Target, a YdeI/OmpD-associated family protein from Pedobacter: MPEYFLDALKQDPEAMATFQNFSVSNKKEYVFWLEEAKTEATKLKRLETSIDWLAEGKTRMWKYKK

Starting antibody Fv: VH: QVHLVQSGAEVKKPGASVKVSCKASGYTSTSYYIHWVRQAPGQRLEWMGWIRPGTGGTRYSQKFQDRVTITRDTSASTAYMELSSLRSEDTAVYYCALYRNGALAGRFGIWGQGTMVTVSS VL: DIVMTQSPDSLAVSLGERATINCKSSQNLLYSTFNKNLLAWYQQKPGQPPKLLFYWASTRASGVPDRFSGSGSGTDFTLTISSLQAEDVAVYYCHQTRYFPSTFGGGTKVEIK

The site is largely helical, with Asp12 in a loop. It mixes acidic residues such as Asp7, Glu14, Glu48 and Asp52 with the hydrophobic Tyr4, Leu44 and Leu47. Antibody residues are marked HC (heavy chain) or LC (light chain) and numbered sequentially along each; unmarked residues are the target's. All structures and binding outcomes here are computed predictions, not measurements. Each variant is compared with the template, the best design so far.

Problem. HC Tyr33, in CDR-H1, hydrogen-bonds to Asp12. Does lysine in its place weaken or strengthen the predicted grip?

Solution. Neither; it is essentially unchanged, and the template stays. Lysine forms a salt bridge with Asp12, probably an even trade for the hydrogen bond.

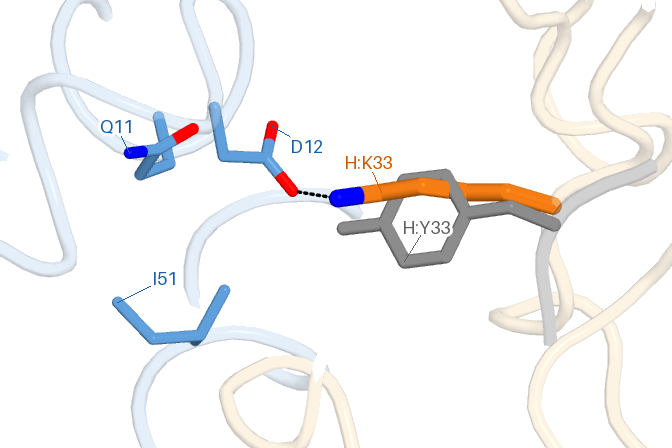
Lysine (orange) in place of HC Tyr33 (gray), with the target's Gln11, Asp12 and Ile51 (blue). Here and below, any dashes link polar atoms that lie close in one sampled model; the discussion ignores those that don't recur across predictions.

Problem. True or false: with leucine in place of HC Tyr33, the partner of Asp12, predicted binding is less tight.

Solution. False; it is roughly equal, and tyrosine stays. Leucine makes no lasting contact, suggesting that the bond to Asp12 is dispensable.

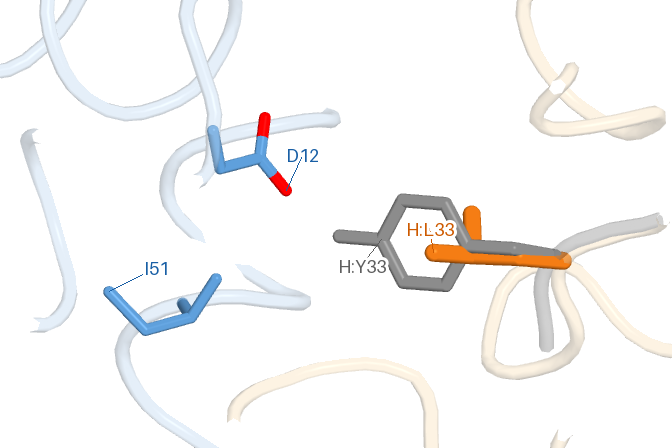
Leucine in place of HC Tyr33, with Asp12 and Ile51.

Problem. LC Phe34, in CDR-L1, rests against Tyr4, Lys43, Leu44 and Leu47. Is tyrosine in its place likely to gain or lose affinity?

Solution. Likely to lose a great deal, so phenylalanine stays. No reliable complex emerges. Perhaps this greasy patch has neither room nor a partner for the added hydroxyl.

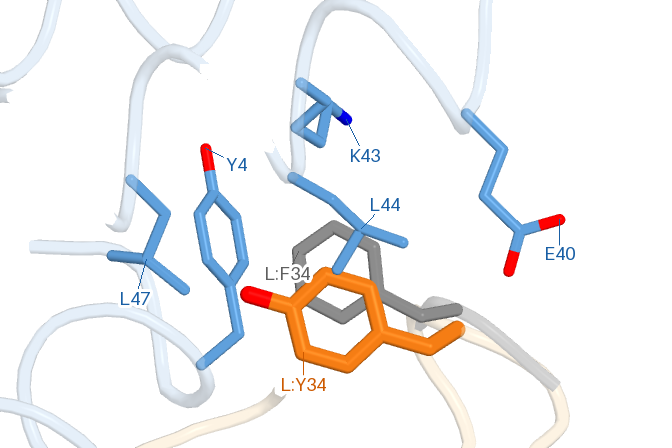
Tyrosine in place of LC Phe34, with Tyr4, Lys43, Leu44 and Leu47.

Problem. In CDR-H3, HC Asn101 only grazes Gln11, and HC Gly102 has no lasting contact. Do leucine and phenylalanine in their respective places weaken or strengthen the modelled grip?

Solution. They strengthen it, and this variant becomes the template. HC Leu101 lies against Gln11, while HC Phe102 meets Ala8, Gln11 and Leu47. Covering unused surface with nonpolar side chains probably helps, though neither replacement can be credited alone.

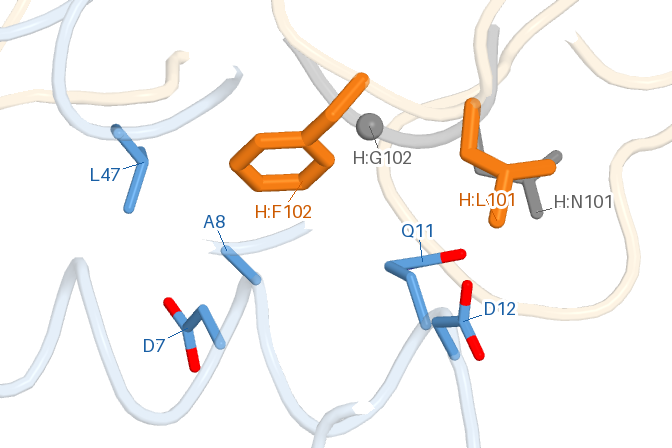
Leucine and phenylalanine in place of HC Asn101 and HC Gly102, with Ala8, Gln11 and Leu47.

Problem. HC Arg100, in CDR-H3, forms a salt bridge with Asp52. True or false: glycine in its place loosens predicted binding.

Solution. False; it tightens, and the glycine joins the template. Glycine has no steady contact itself, but HC Leu104 now reaches Leu44 and HC Arg107 pairs with Glu48. Less bulk and more flexibility may let the loop settle better, outweighing the lost bridge.

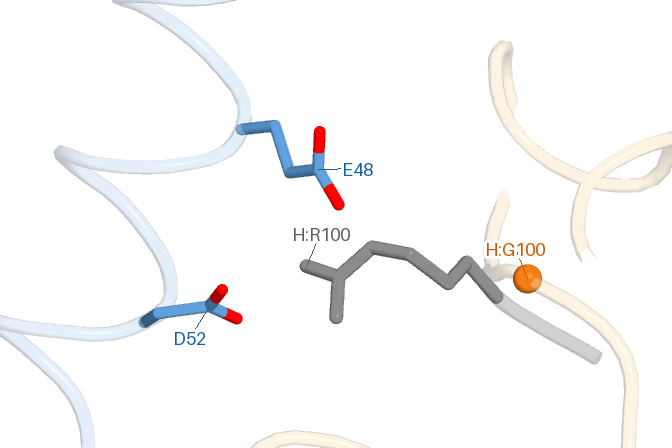
Glycine in place of HC Arg100, with Glu48 and Asp52.

Problem. HC Leu104, in CDR-H3, touches Leu44 and Glu48. Assess whether tryptophan in its place is likely to gain or lose affinity.

Solution. Likely to gain, and it is carried forward. Tryptophan keeps those contacts, adds Leu47 and hydrogen-bonds to the Leu44 backbone. A broad ring with a hydrogen-bond donor seems to suit this helix. Elsewhere, HC Ser31 bonds to Glu56, while HC Arg107 comes near the like-charged Lys45.

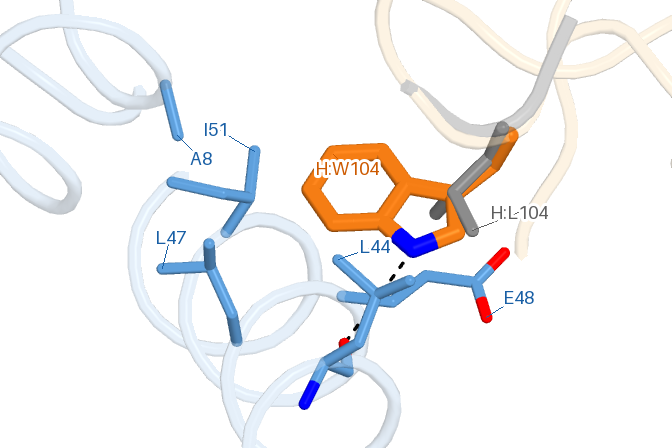
Tryptophan in place of HC Leu104, with Leu44, Leu47 and Glu48.

Problem. HC Tyr33 bonds to Asp12, and LC Phe34 nestles among Tyr4, Glu40, Lys43, Leu44 and Leu47. What do asparagine and proline in their respective places do to the computed grip?

Solution. They weaken it greatly, and neither is kept. Asparagine loses Asp12, and proline retains only Leu44. Since HC position 33 has tolerated other replacements, the missing phenylalanine ring is the likelier cause, although the pairing leaves that unproven.

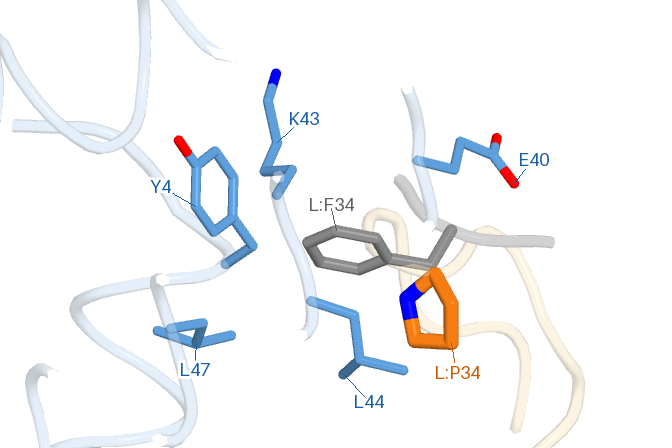
Proline in place of LC Phe34, with Tyr4, Glu40, Lys43, Leu44 and Leu47.

Problem. LC Leu38, in CDR-L1, has no steady contact with the target. True or false: alanine in its place makes predicted binding less tight.

Solution. True, by a wide margin, so leucine stays. Alanine makes no contact either, yet HC Trp104 loses its backbone bond and HC Ser31 its bond to Glu56. Direct contacts cannot explain this; the leucine may brace the binding loops.

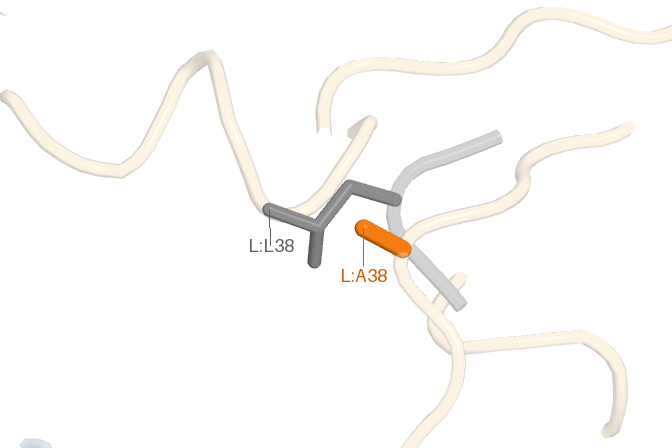
Alanine in place of LC Leu38, with no target residue near enough to draw.

Problem. LC Thr33, in CDR-L1, leans on Tyr4. Is lysine in its place likely to gain or lose affinity?

Solution. Likely neither, and the template stands. Lysine keeps Tyr4 and also reaches Lys43, where repulsion between like charges may cancel the extra packing.

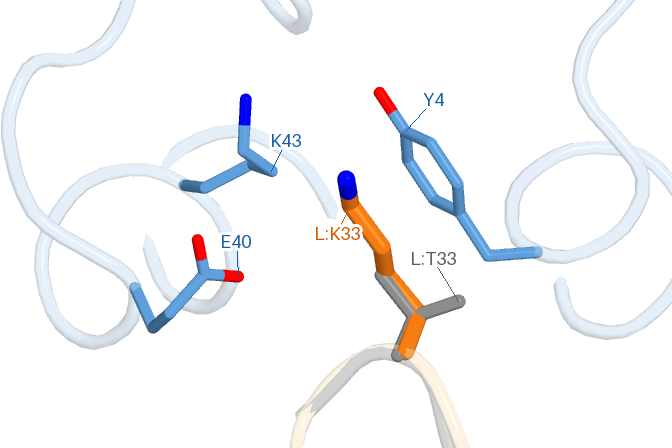
Lysine in place of LC Thr33, with Tyr4, Glu40 and Lys43.

Problem. HC Phe102 now covers Asp7, Ala8 and Gln11, while HC Trp104 bonds to the Leu44 backbone and covers Leu44, Leu47 and Glu48. Do glutamine and leucine in their respective places weaken or strengthen the predicted grip?

Solution. They weaken it sharply, and both rings stay. Glutamine merely brushes Leu44 and Glu48; leucine touches Leu44 and Leu47 without the hydrogen bond. The earlier comparison at HC position 104 suggests that losing tryptophan contributes, but glutamine's share is unknown.

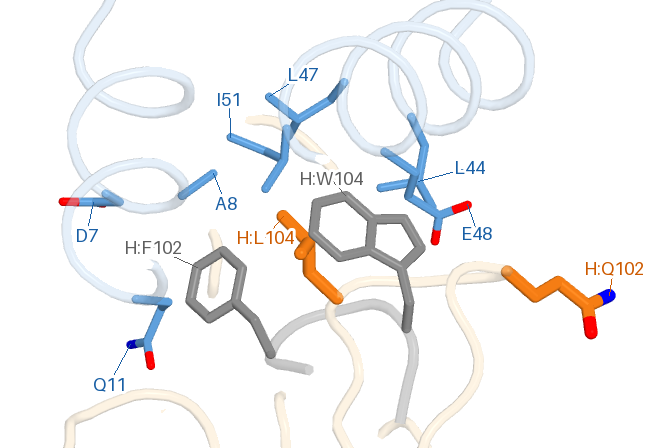
Glutamine and leucine in place of HC Phe102 and HC Trp104, with Ala8, Gln11, Leu44 and Leu47.

Problem. HC Thr55, in CDR-H2, bonds to Glu14 and touches Glu56, while LC Phe34 occupies the patch around Tyr4 and Leu47. True or false: alanine in place of each loosens modelled binding.

Solution. True, severely, and the template is unchanged. The variant finds no dependable pose. Stripping the ring from that patch fits the earlier losses at LC position 34, but the threonine may matter too.

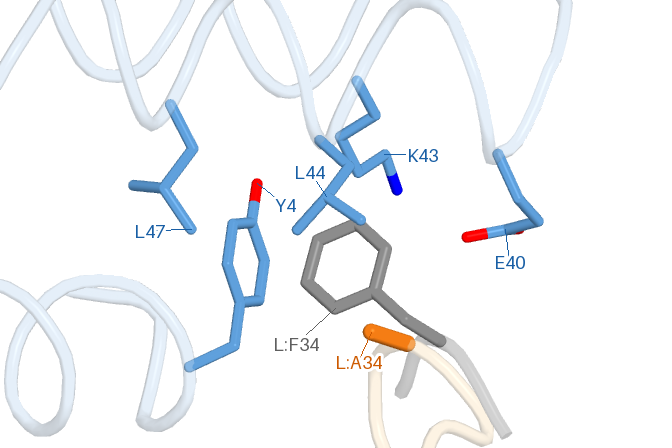
Alanine in place of LC Phe34, laid onto the template's pose, with Tyr4, Leu44 and Leu47.

Problem. HC Arg52, in CDR-H2, forms salt bridges with Asp12 and Asp52 and rests on Ala55. Assess the likely affinity with glycine in its place.

Solution. Likely far lower, so arginine stays. The complex can no longer be modelled with confidence, plausibly because this acidic region loses a long, positively charged partner.

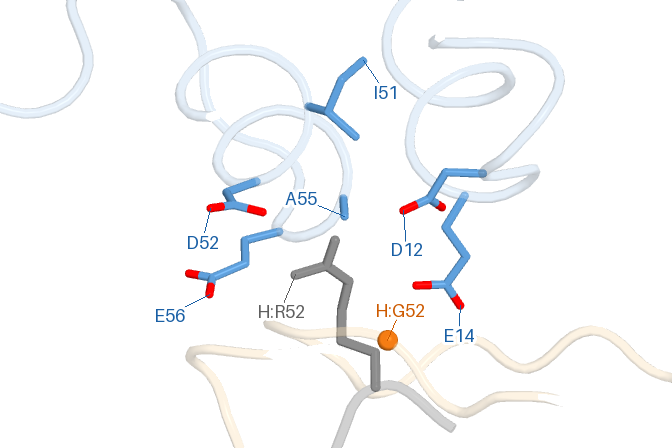
Glycine in place of HC Arg52, with Asp12, Asp52 and Ala55.

Problem. HC Gly57, in CDR-H2, just skims Glu14. Does asparagine in its place weaken or strengthen the expected grip?

Solution. Neither, and it is not adopted. Asparagine settles against Glu14, HC Thr55 loses its bond there, and HC Arg52 trades Asp12 for Glu56. These exchanges apparently balance.

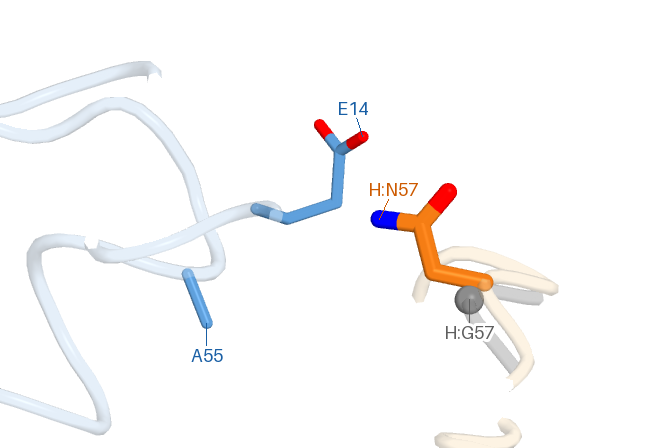
Asparagine in place of HC Gly57, with Glu14 and Ala55.

Problem. HC Trp104 holds Leu44, Leu47 and Glu48, and HC Arg107, also in CDR-H3, pairs with Glu48 near Lys45. True or false: leucine and histidine in their respective places make predicted binding less tight.

Solution. True, much less, and both are discarded. Leucine keeps only Glu48, histidine has no stable contact, and HC Phe102 slips off Asp7 and Ala8. Any relief from repulsion by Lys45 seems outweighed, though the lost ring and lost salt bridge cannot be weighed separately.

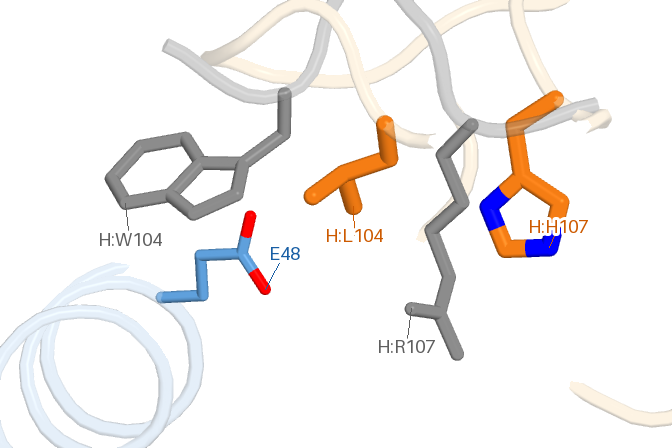
Leucine and histidine in place of HC Trp104 and HC Arg107, with Glu48 and the template laid onto the new pose.

Problem. Is tyrosine in place of HC Arg52, which bridges Asp12 and Asp52, likely to gain or lose affinity?

Solution. Likely to lose heavily, so arginine remains. Tyrosine touches Ala55 and hydrogen-bonds to Glu56, but the salt bridges vanish, as does the bond from HC Thr55 to Glu14. Together with the glycine variant, this suggests that bulk cannot stand in for charge.

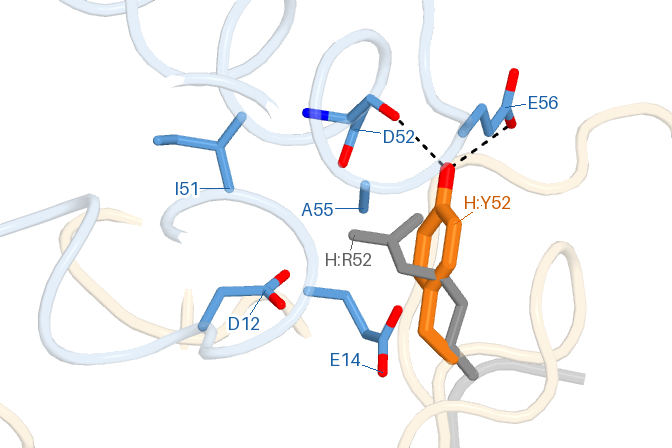
Tyrosine in place of HC Arg52, with Asp12, Asp52, Ala55 and Glu56.

Problem. LC Arg98, in CDR-L3, forms a salt bridge with Asp7. What does histidine in its place do to the computed grip?

Solution. It leaves it much the same, and the template stays. Histidine only brushes Gln11, so the bridge probably adds little, as is common when water competes for both charges.

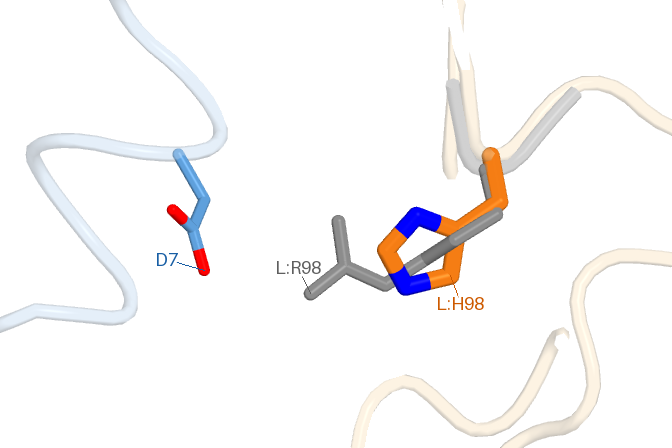
Histidine in place of LC Arg98, with Asp7.

Problem. LC Tyr31, in CDR-L1, bonds to the Tyr4 backbone and lies against Tyr4 and Leu47. True or false: asparagine in its place loosens predicted binding.

Solution. True, greatly, so tyrosine is kept. Asparagine scarcely reaches Tyr4 and Asp7, and new salt bridges from LC Lys36 to Glu40 and LC Arg98 to Glu3 do not compensate. It is probably too short and polar to replace the ring and its hydroxyl.

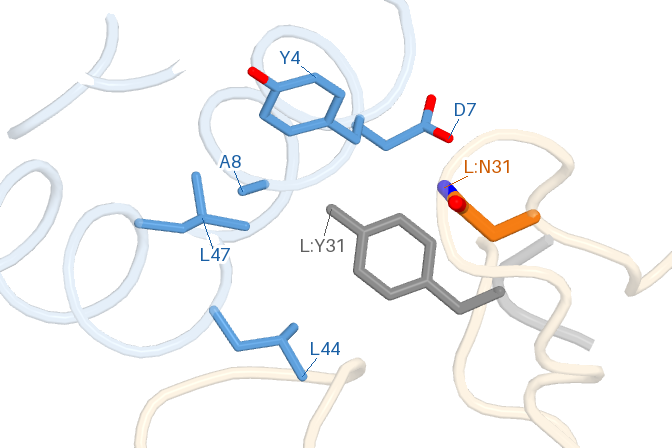
Asparagine in place of LC Tyr31, with Tyr4, Asp7 and Leu47.

The best design overall carries HC Gly100, HC Leu101, HC Phe102 and HC Trp104, all in CDR-H3. It is predicted to bind far better than the starting antibody, with a confidently modelled interface.

Final sequence: VH: QVHLVQSGAEVKKPGASVKVSCKASGYTSTSYYIHWVRQAPGQRLEWMGWIRPGTGGTRYSQKFQDRVTITRDTSASTAYMELSSLRSEDTAVYYCALYGLFAWAGRFGIWGQGTMVTVSS VL: DIVMTQSPDSLAVSLGERATINCKSSQNLLYSTFNKNLLAWYQQKPGQPPKLLFYWASTRASGVPDRFSGSGSGTDFTLTISSLQAEDVAVYYCHQTRYFPSTFGGGTKVEIK

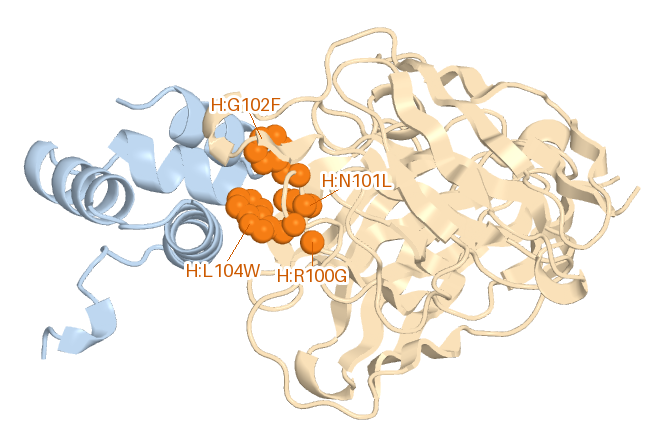
The final complex, with the target pale blue, the antibody pale orange and the changed side chains as orange spheres.

What does this target want from a binder? The predictions favor aromatic cover over Tyr4, Leu44 and Leu47: phenylalanine at LC position 34, with tyrosine at LC position 31 and tryptophan at HC position 104, both of which also bond to the target's backbone. They favor the nonpolar pair HC Leu101 and HC Phe102 around Ala8 and Gln11, glycine over arginine at HC position 100, and the positive charge of HC Arg52 among the acidic residues.

They disfavor shrinking those rings, adding a hydroxyl to LC Phe34, removing the charge of HC Arg52, or trimming LC Leu38, even though it has no steady hold on the target. HC positions 33 and 57 and LC positions 33 and 98 tolerate the single replacements tried. A salt bridge is no guarantee of predicted gain: adding one at HC position 33 or removing one at LC position 98 changes little.